Scientist: The target is a transposase IS200-like domain-containing protein from Streptomyces, possibly just one domain: MHVHLVFVTKYRRGVFNDEMLTRCEEITRKVCEDFEAELKEFNGERDHVHLLVHYPPKVAVSKLVNSLKGVSARRIRQEFTGRTNRAITHGHL

The starting nanobody, numbered sequentially, is: DVQLVESGGGLVHPGGSLRLSCAASGRTDDVRSMGWFRQAPGKDREFVAAIGWSGDRTYYADSVQGRFTISRDNDKNSVYLQMNSLKPEDTAVYYCAASELKKADSDRSWYDYWGRGTQVTVSS

Folding the sequences together gives this model.
């Protein structure tokens, strides 16, 4: 089964540089694998990301979506705190 | 939040054994895979062992394979490291780590929660 996901940030200036987008894709792929799902497409912009995910019927889509958003936001903040303190001042990513 | 508390460290002679324990408390629903890392003075924290949420899959650093055994008790939200045939090179602070992800990994970057560590010293 396939789902298209768009995660939009509240920040009006760019939140992700190329390094952060690359890491976001890695994190997203890892979360998908943990659910036995597959990240088919990842397209990143400064203020949003588009995902195409293939997932098995046994997966609760709401849990997959919540994990993708929550794990990605938390890890990006943790890994880039010393580098991008300005990017985390708004408390959403 | 999640708190991880290690115990069981100490001083032991070469060839001896120790058993480390780590208990998770707080939001334990977020604690799935768990592992052990260690850091010797002047060195980077390195992977020791990890265990997945189901307990069926375990991973070991090459330097400890066959000597250390990781196990877990999900009812107690705890992970254990049985360390046998200890060597002076095993001297380090041992850190418990936990992840929201079910699959264990040797890369420290996938672990969300960390304990304060317990000292293990192997010395004559």
């Amino acid at each position: 089964m396939h789902v298209h996901l768009v995660f939009v940030t509240k920040y009006r200036r760019g939140v992700f540089n190329d390094e952060m987008l690359t890491r976001c894709e890695e994190i997203t792929r890892k979360v998908c694998e943990d659910f036995e799902a597959e990240l088919k497409e990842f397209n990143g912009e400064r203020d949003h990301v588009h995902l195409l995910v293939h997932y098995p019927p046994k997966v609760a889509v709401s849990k997959l979506v919540n994990s993708l958003k929550g794990v990605s936001a938390r890890r990006i903040r943790q890994e880039f705190t010393g580098r991008t303190n300005r990017a985390i001042t708004h408390g959403h990513l | 939040d999640v708190q991880l508390v290690e115990s069981g460290g100490g001083l032991v002679h070469p060839g001896g054994s120790l058993r480390l324990s780590c208990a998770a408390s707080g939001r334990t629903d977020d604690v799935r895979s768990m592992g052990w890392f260690r850091q010797a003075p002047g060195k980077d924290r390195e992977f020791v062992a990890a265990i997945g949420w189901s307990g069926d899959r375990t991973y070991y650093a090459d330097s400890v394979q066959g000597r250390f055994t990781i196990s877990r008790d999900n009812d107690k939200n705890s992970v254990y490291l049985q360390m046998n045939s200890l060597k002076p090179e095993d001297t380090a602070v041992y850190y418990c780590a936990a992840s929201e992800l079910k699959k264990a990994d040797s890369d420290r970057s996938w672990y969300d929660y960390w304990g304060r560590g317990t000292q293990v010293t192997v010395s004559s």

All structures and binding effects here are computed, and none has been tested experimentally.

What does Asp105Lys/Ser109Thr do in the binder's CDR3 loop?

Colleague: Predicted affinity decreases, so the starting design remains our reference. Asp105 forms a salt bridge with target Lys30, while Ser109 hydrogen-bonds to target Arg23 and Arg75. The variant has no reliable pose, but a lysine facing Lys30 plausibly turns attraction into repulsion.

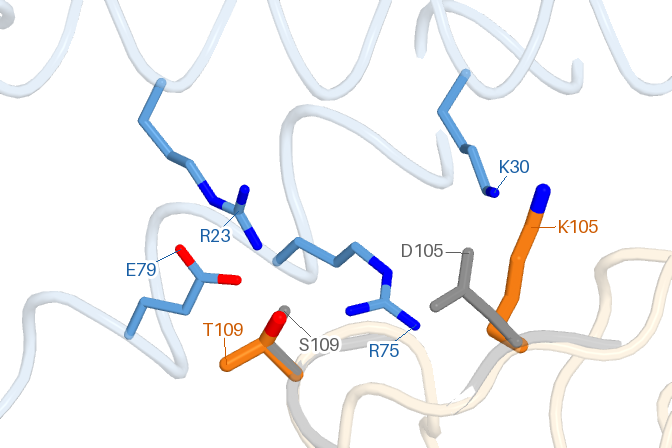
Asp105Lys/Ser109Thr is overlaid near target Arg23, Lys30 and Arg75, with old side chains gray, new ones orange and target residues blue. The close-ups each come from a single predicted structure, whose polar contacts are dashed; only those that persist from model to model count as bonds in the text.

Scientist: What about Glu100Arg/Lys102Arg, in the same loop?

Colleague: That variant is predicted to bind more weakly. Glu100 pairs with target Arg74, and Lys102 rests against target Asp34, hydrogen-bonding through its backbone. The new contacts are uncertain, though reversing the charge beside Arg74 is a likely cost.

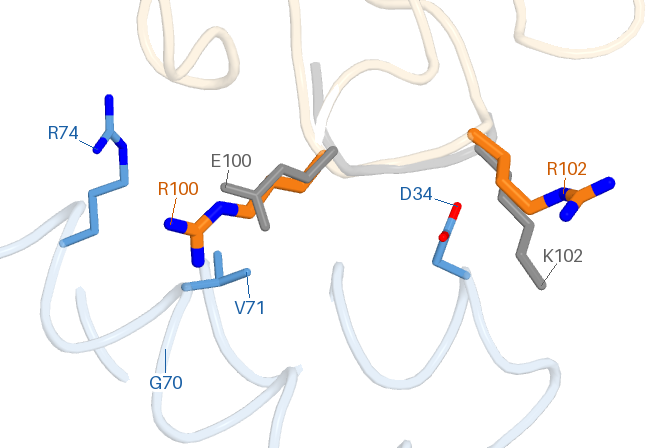
Glu100Arg/Lys102Arg is shown with target Asp34, Val71 and Arg74.

Scientist: And Ser99Phe/Ser109Asn?

Colleague: Predicted affinity decreases sharply. Ser99 only grazes target Arg75, so a phenyl ring may not fit there, and asparagine could disturb the hydrogen bonds of Ser109. Without a dependable model of the complex, both ideas are tentative.

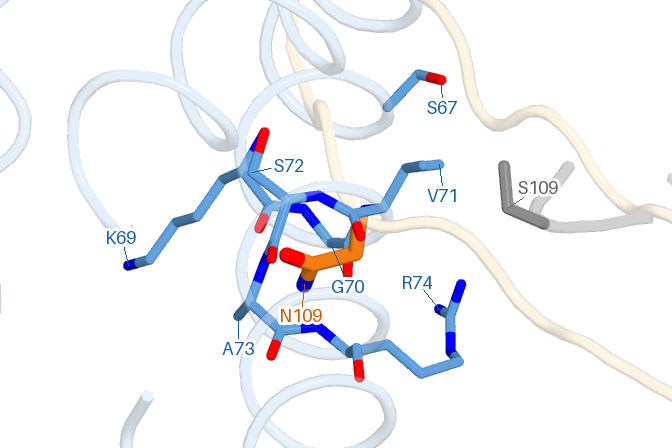
Ser109Asn is overlaid on the reference pose, with target residues including Ser67, Val71 and Arg74.

Scientist: How does Leu101His/Trp110Glu fare?

Colleague: It is predicted to bind much more weakly. Leu101 packs against target Lys30, Val31 and Asp34, and Trp110 against target Arg23, Ile27, Lys30 and Arg75. No clear pose emerges, perhaps because polar replacements cover those nonpolar side chains and aliphatic stems poorly.

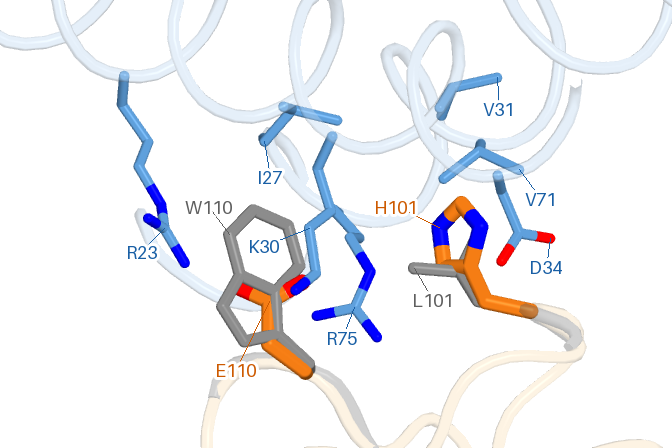
Leu101His/Trp110Glu is overlaid near target Ile27, Lys30, Val31 and Asp34.

Scientist: Suppose we take Leu101Thr/Ser109Asn.

Colleague: Predicted affinity decreases, and the binder's placement is uncertain. Threonine is shorter and more polar than leucine, so it may cover target Val31 less well. Asn109 could also contribute by altering the bonds to target Arg23 and Arg75.

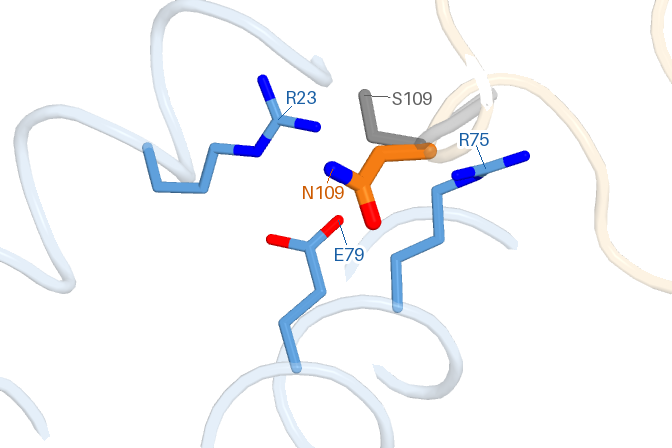
Ser109Asn is overlaid near target Arg23, Arg75 and Glu79.

Scientist: What happens with Lys102Arg/Tyr111Lys?

Colleague: Weaker binding is predicted, with no trustworthy pose. The old contacts explain little: arginine could keep the backbone bond from Lys102 to target Asp34, and Tyr111 only brushes target Arg75. Added positive charge near that arginine may be unfavorable.

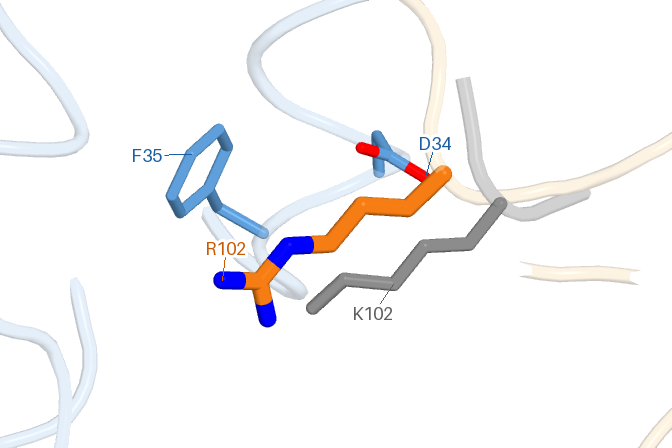
Lys102Arg is shown beside target Asp34 and Phe35.

Scientist: And Tyr111Ser/Asp112His?

Colleague: The pair is predicted to bind more weakly. Asp112 makes a salt bridge with target Arg75, which histidine cannot reproduce, and losing the Tyr111 ring might loosen the loop. The modeled arrangement is too uncertain to check either explanation.

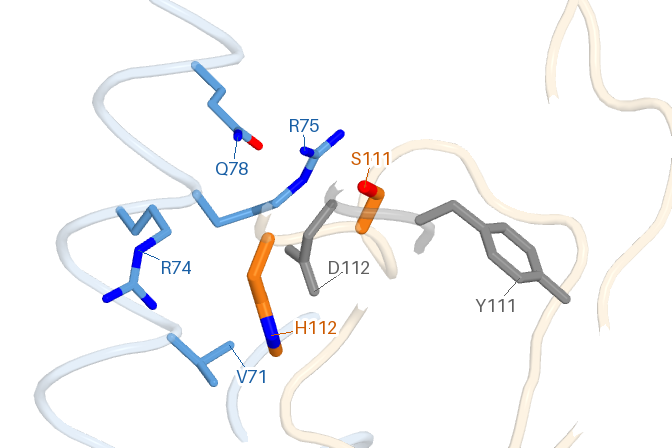
Tyr111Ser/Asp112His is shown with target Arg74, Arg75 and Gln78.

Scientist: What does Ser109Gly/Trp110Arg give?

Colleague: A decrease in predicted affinity, without a well-defined complex. Glycine removes the hydroxyl near target Arg23. Arginine replaces the broad ring over target Ile27 with a positive charge among Arg23, Lys30 and Arg75, probably a poor match.

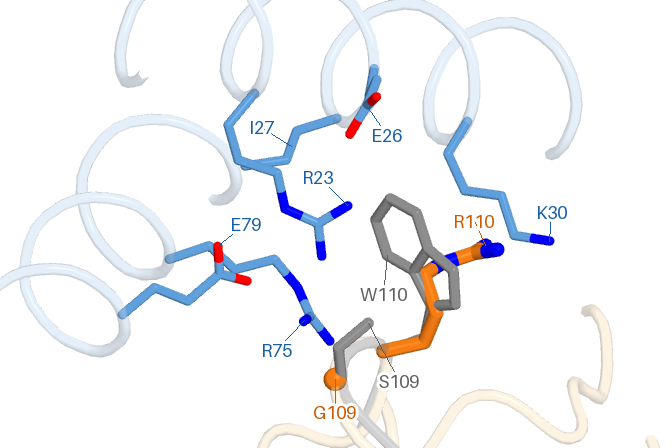
Ser109Gly/Trp110Arg is overlaid near target Arg23, Ile27, Lys30 and Arg75.

Scientist: How about Ser109Gln/Asp112Asn?

Colleague: Predicted affinity increases, and this becomes the reference. Gln109 keeps the hydrogen bonds to target Arg23 and Arg75 and adds a backbone bond to Arg23. Asn112 gives up the salt bridge but packs against Arg75 and hydrogen-bonds to both it and target Gln78. Binder Trp110 loses its packing on Arg23 and its backbone bond to Arg75. The new polar contacts may outweigh those losses, though neither mutation can be credited alone.

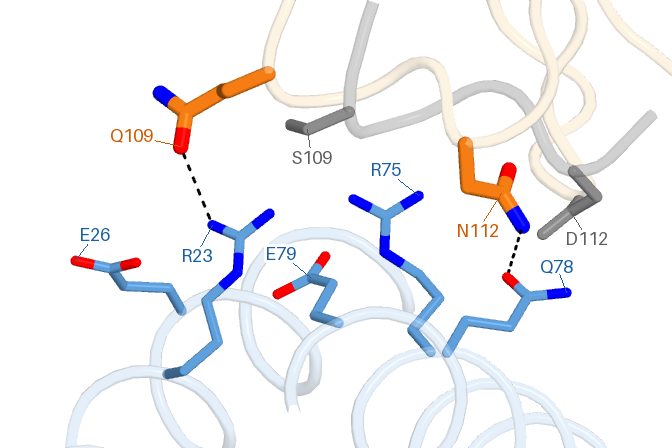
Ser109Gln/Asp112Asn is shown with target Arg23, Arg75 and Gln78.

Scientist: From there, what about Leu101His/Asn112Glu?

Colleague: It is predicted to bind far more weakly, and no pose is convincing. Histidine may spoil the leucine's packing around target Val31. Glutamate could attract target Arg75, but it is longer than asparagine and cannot donate hydrogen bonds, so it may fit poorly between Arg75 and Gln78.

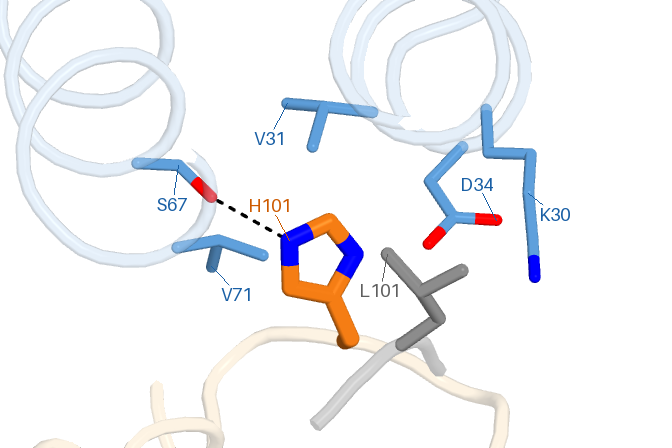
Leu101His is shown with target Lys30, Val31 and Asp34.

Scientist: And Asp105Leu/Tyr113Asn?

Colleague: There is a large decrease in predicted affinity. Leucine cannot keep the salt bridge from Asp105 to target Lys30, and asparagine may be too short to reach target Gln78, which Tyr113 hydrogen-bonds in the reference. The variant's own contacts are unresolved.

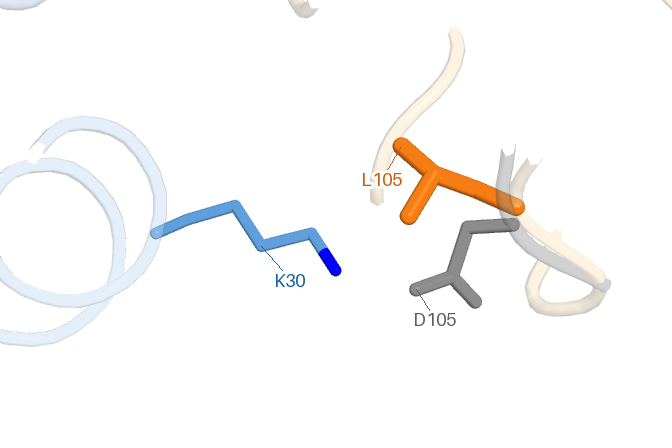
Asp105Leu is overlaid beside target Lys30.

Scientist: What comes of Lys103Phe/Trp110Tyr?

Colleague: Much weaker binding is predicted, with no settled pose. Lys103 hydrogen-bonds to the backbone of target Glu33 and contacts Asp34, an acidic patch that probably suits lysine better than phenylalanine. Trp110 lies against target Glu26, Ile27 and Lys30, which tyrosine's smaller ring may cover less fully.

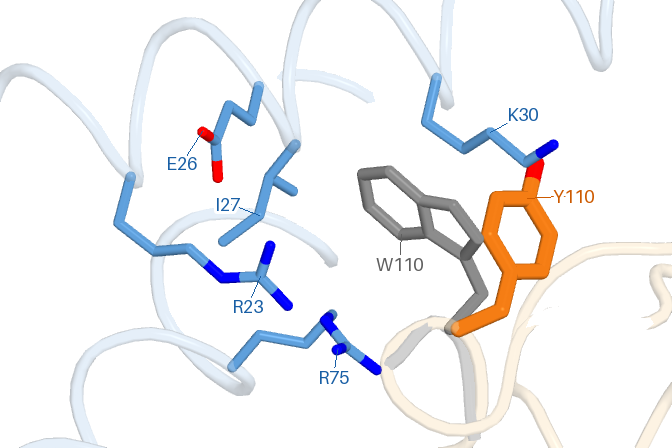
Trp110Tyr is overlaid near target Glu26, Ile27 and Lys30.

Scientist: What about Asp30Thr/Glu100Asp, which involves CDR1 too?

Colleague: Predicted affinity increases greatly, making this the new reference. Binder Thr30 packs against target Arg74, where Asp30 made a salt bridge. Like the glutamate, Asp100 touches target Val71 and pairs with Arg74, but it also pairs with Arg75.

Elsewhere in the binder, Ser99 gains a hydrogen bond to Arg75, Leu101 gains packing on it, and Trp110 regains contact with Arg23, while Gln109 loses its backbone bond to Arg75. The shorter acid may let the loop sit more snugly, but the gain belongs to the pair.

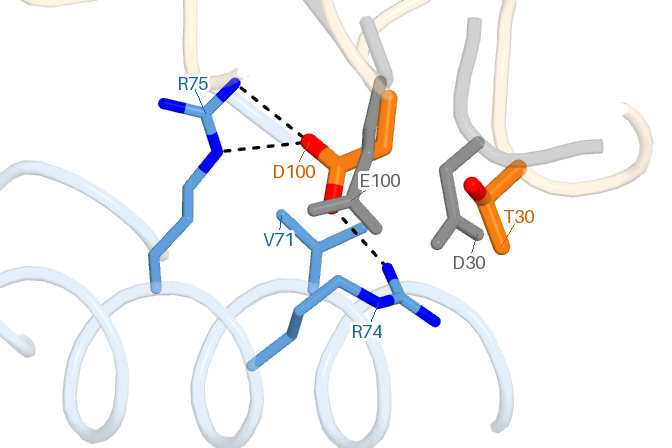
Asp30Thr/Glu100Asp is shown with target Val71, Arg74 and Arg75.

Scientist: And Arg32Tyr/Arg57Asn, in CDR1 and CDR2?

Colleague: Predicted affinity is essentially unchanged, so the reference stays. Neither binder position touches the target consistently before or after, which probably explains the tolerance.

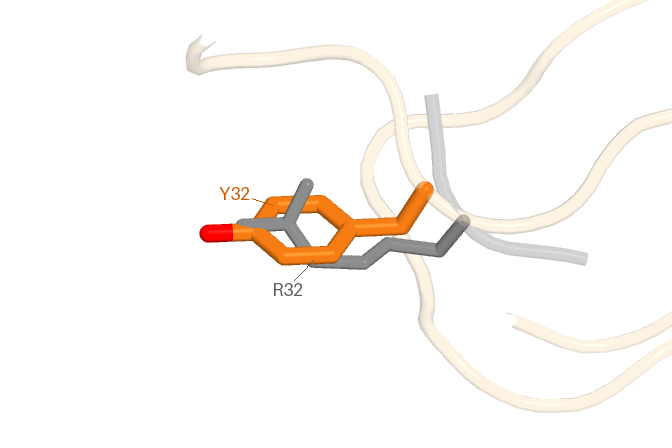
Arg32Tyr is shown, with no target residue close enough to draw.

Scientist: How does Asp100Val/Asp105Asn compare?

Colleague: It is predicted to bind much more weakly. The mutations remove the charges that pair Asp100 with target Arg74 and Arg75, and Asp105 with target Lys30. No credible pose results, consistent with those salt bridges helping to hold the loop in place.

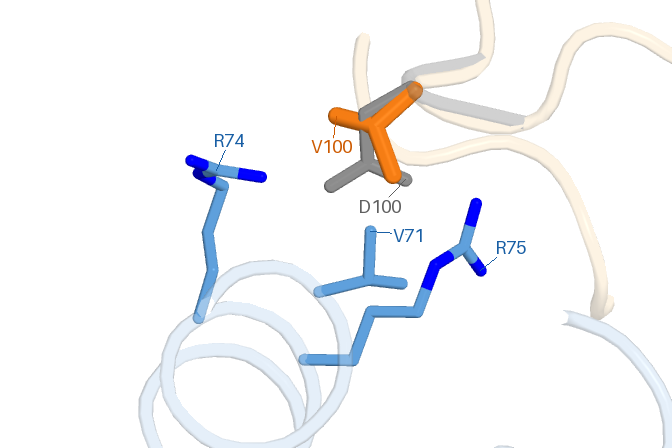
Asp100Val is overlaid near target Val71, Arg74 and Arg75.

Scientist: What about Gln109Tyr/Asn112Tyr?

Colleague: Predicted affinity decreases steeply, and the binder adopts a different pose. Gln109 bonded to target Arg23, whereas Tyr109 packs on target Arg75 and Gln78 and makes a backbone bond to Arg74. Tyr112 rests against Arg74, without the asparagine's bonds to Arg75 and Gln78. The two rings may be too bulky for the earlier arrangement.

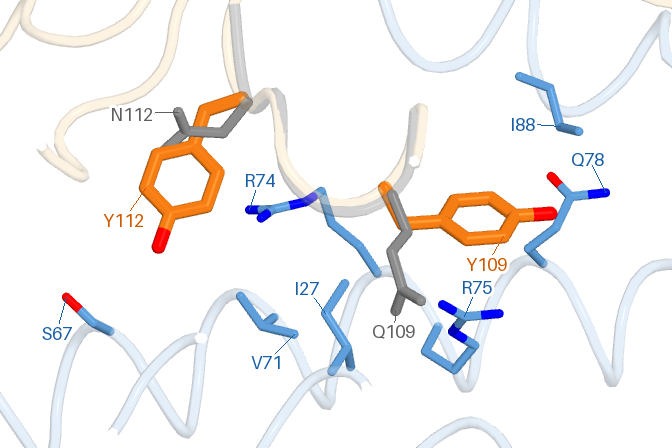
Gln109Tyr/Asn112Tyr is shown near target Arg74, Arg75 and Gln78, with the old binder laid onto the new pose.

Scientist: Which design is best overall?

Colleague: The reference from step 13, carrying Asp30Thr/Glu100Asp/Ser109Gln/Asp112Asn. It is predicted to bind much more tightly than the starting nanobody, with moderate confidence in the modeled interface. Its sequence is: DVQLVESGGGLVHPGGSLRLSCAASGRTDTVRSMGWFRQAPGKDREFVAAIGWSGDRTYYADSVQGRFTISRDNDKNSVYLQMNSLKPEDTAVYYCAASDLKKADSDRQWYNYWGRGTQVTVSS

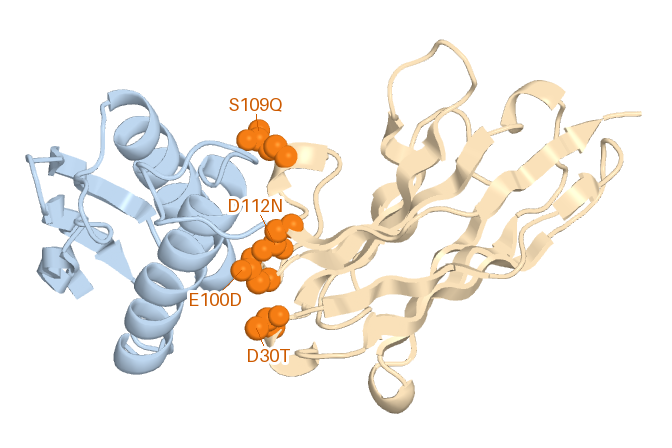
The final complex shows the target in pale blue, the binder in pale orange and side chains that differ from the start as orange spheres.

Scientist: So what does this target want from a binder?

Colleague: The predictions favor a CDR3 that matches the charges and nonpolar surface of the target's helices. They favor aspartate at binder position 100 for target Arg74 and Arg75, with Thr30 and a small Ser99 alongside, and aspartate at 105 for target Lys30. Binder Leu101 and Trp110 supply packing around target Val31 and Ile27, while Lys102 and Lys103 meet the acidic Glu33 and Asp34 patch, partly through backbone bonds. Neutral amides suit the remaining polar sites: Gln109 for target Arg23, and Asn112 for target Arg75 and Gln78.

Because every step changes two residues, these preferences are inferred. The predictions argue against removing the acids at 100 and 105, placing positive charge opposite the target's basic residues, making 101 or 110 smaller or more polar, and putting bulky rings at 99, 103, 109 or 112.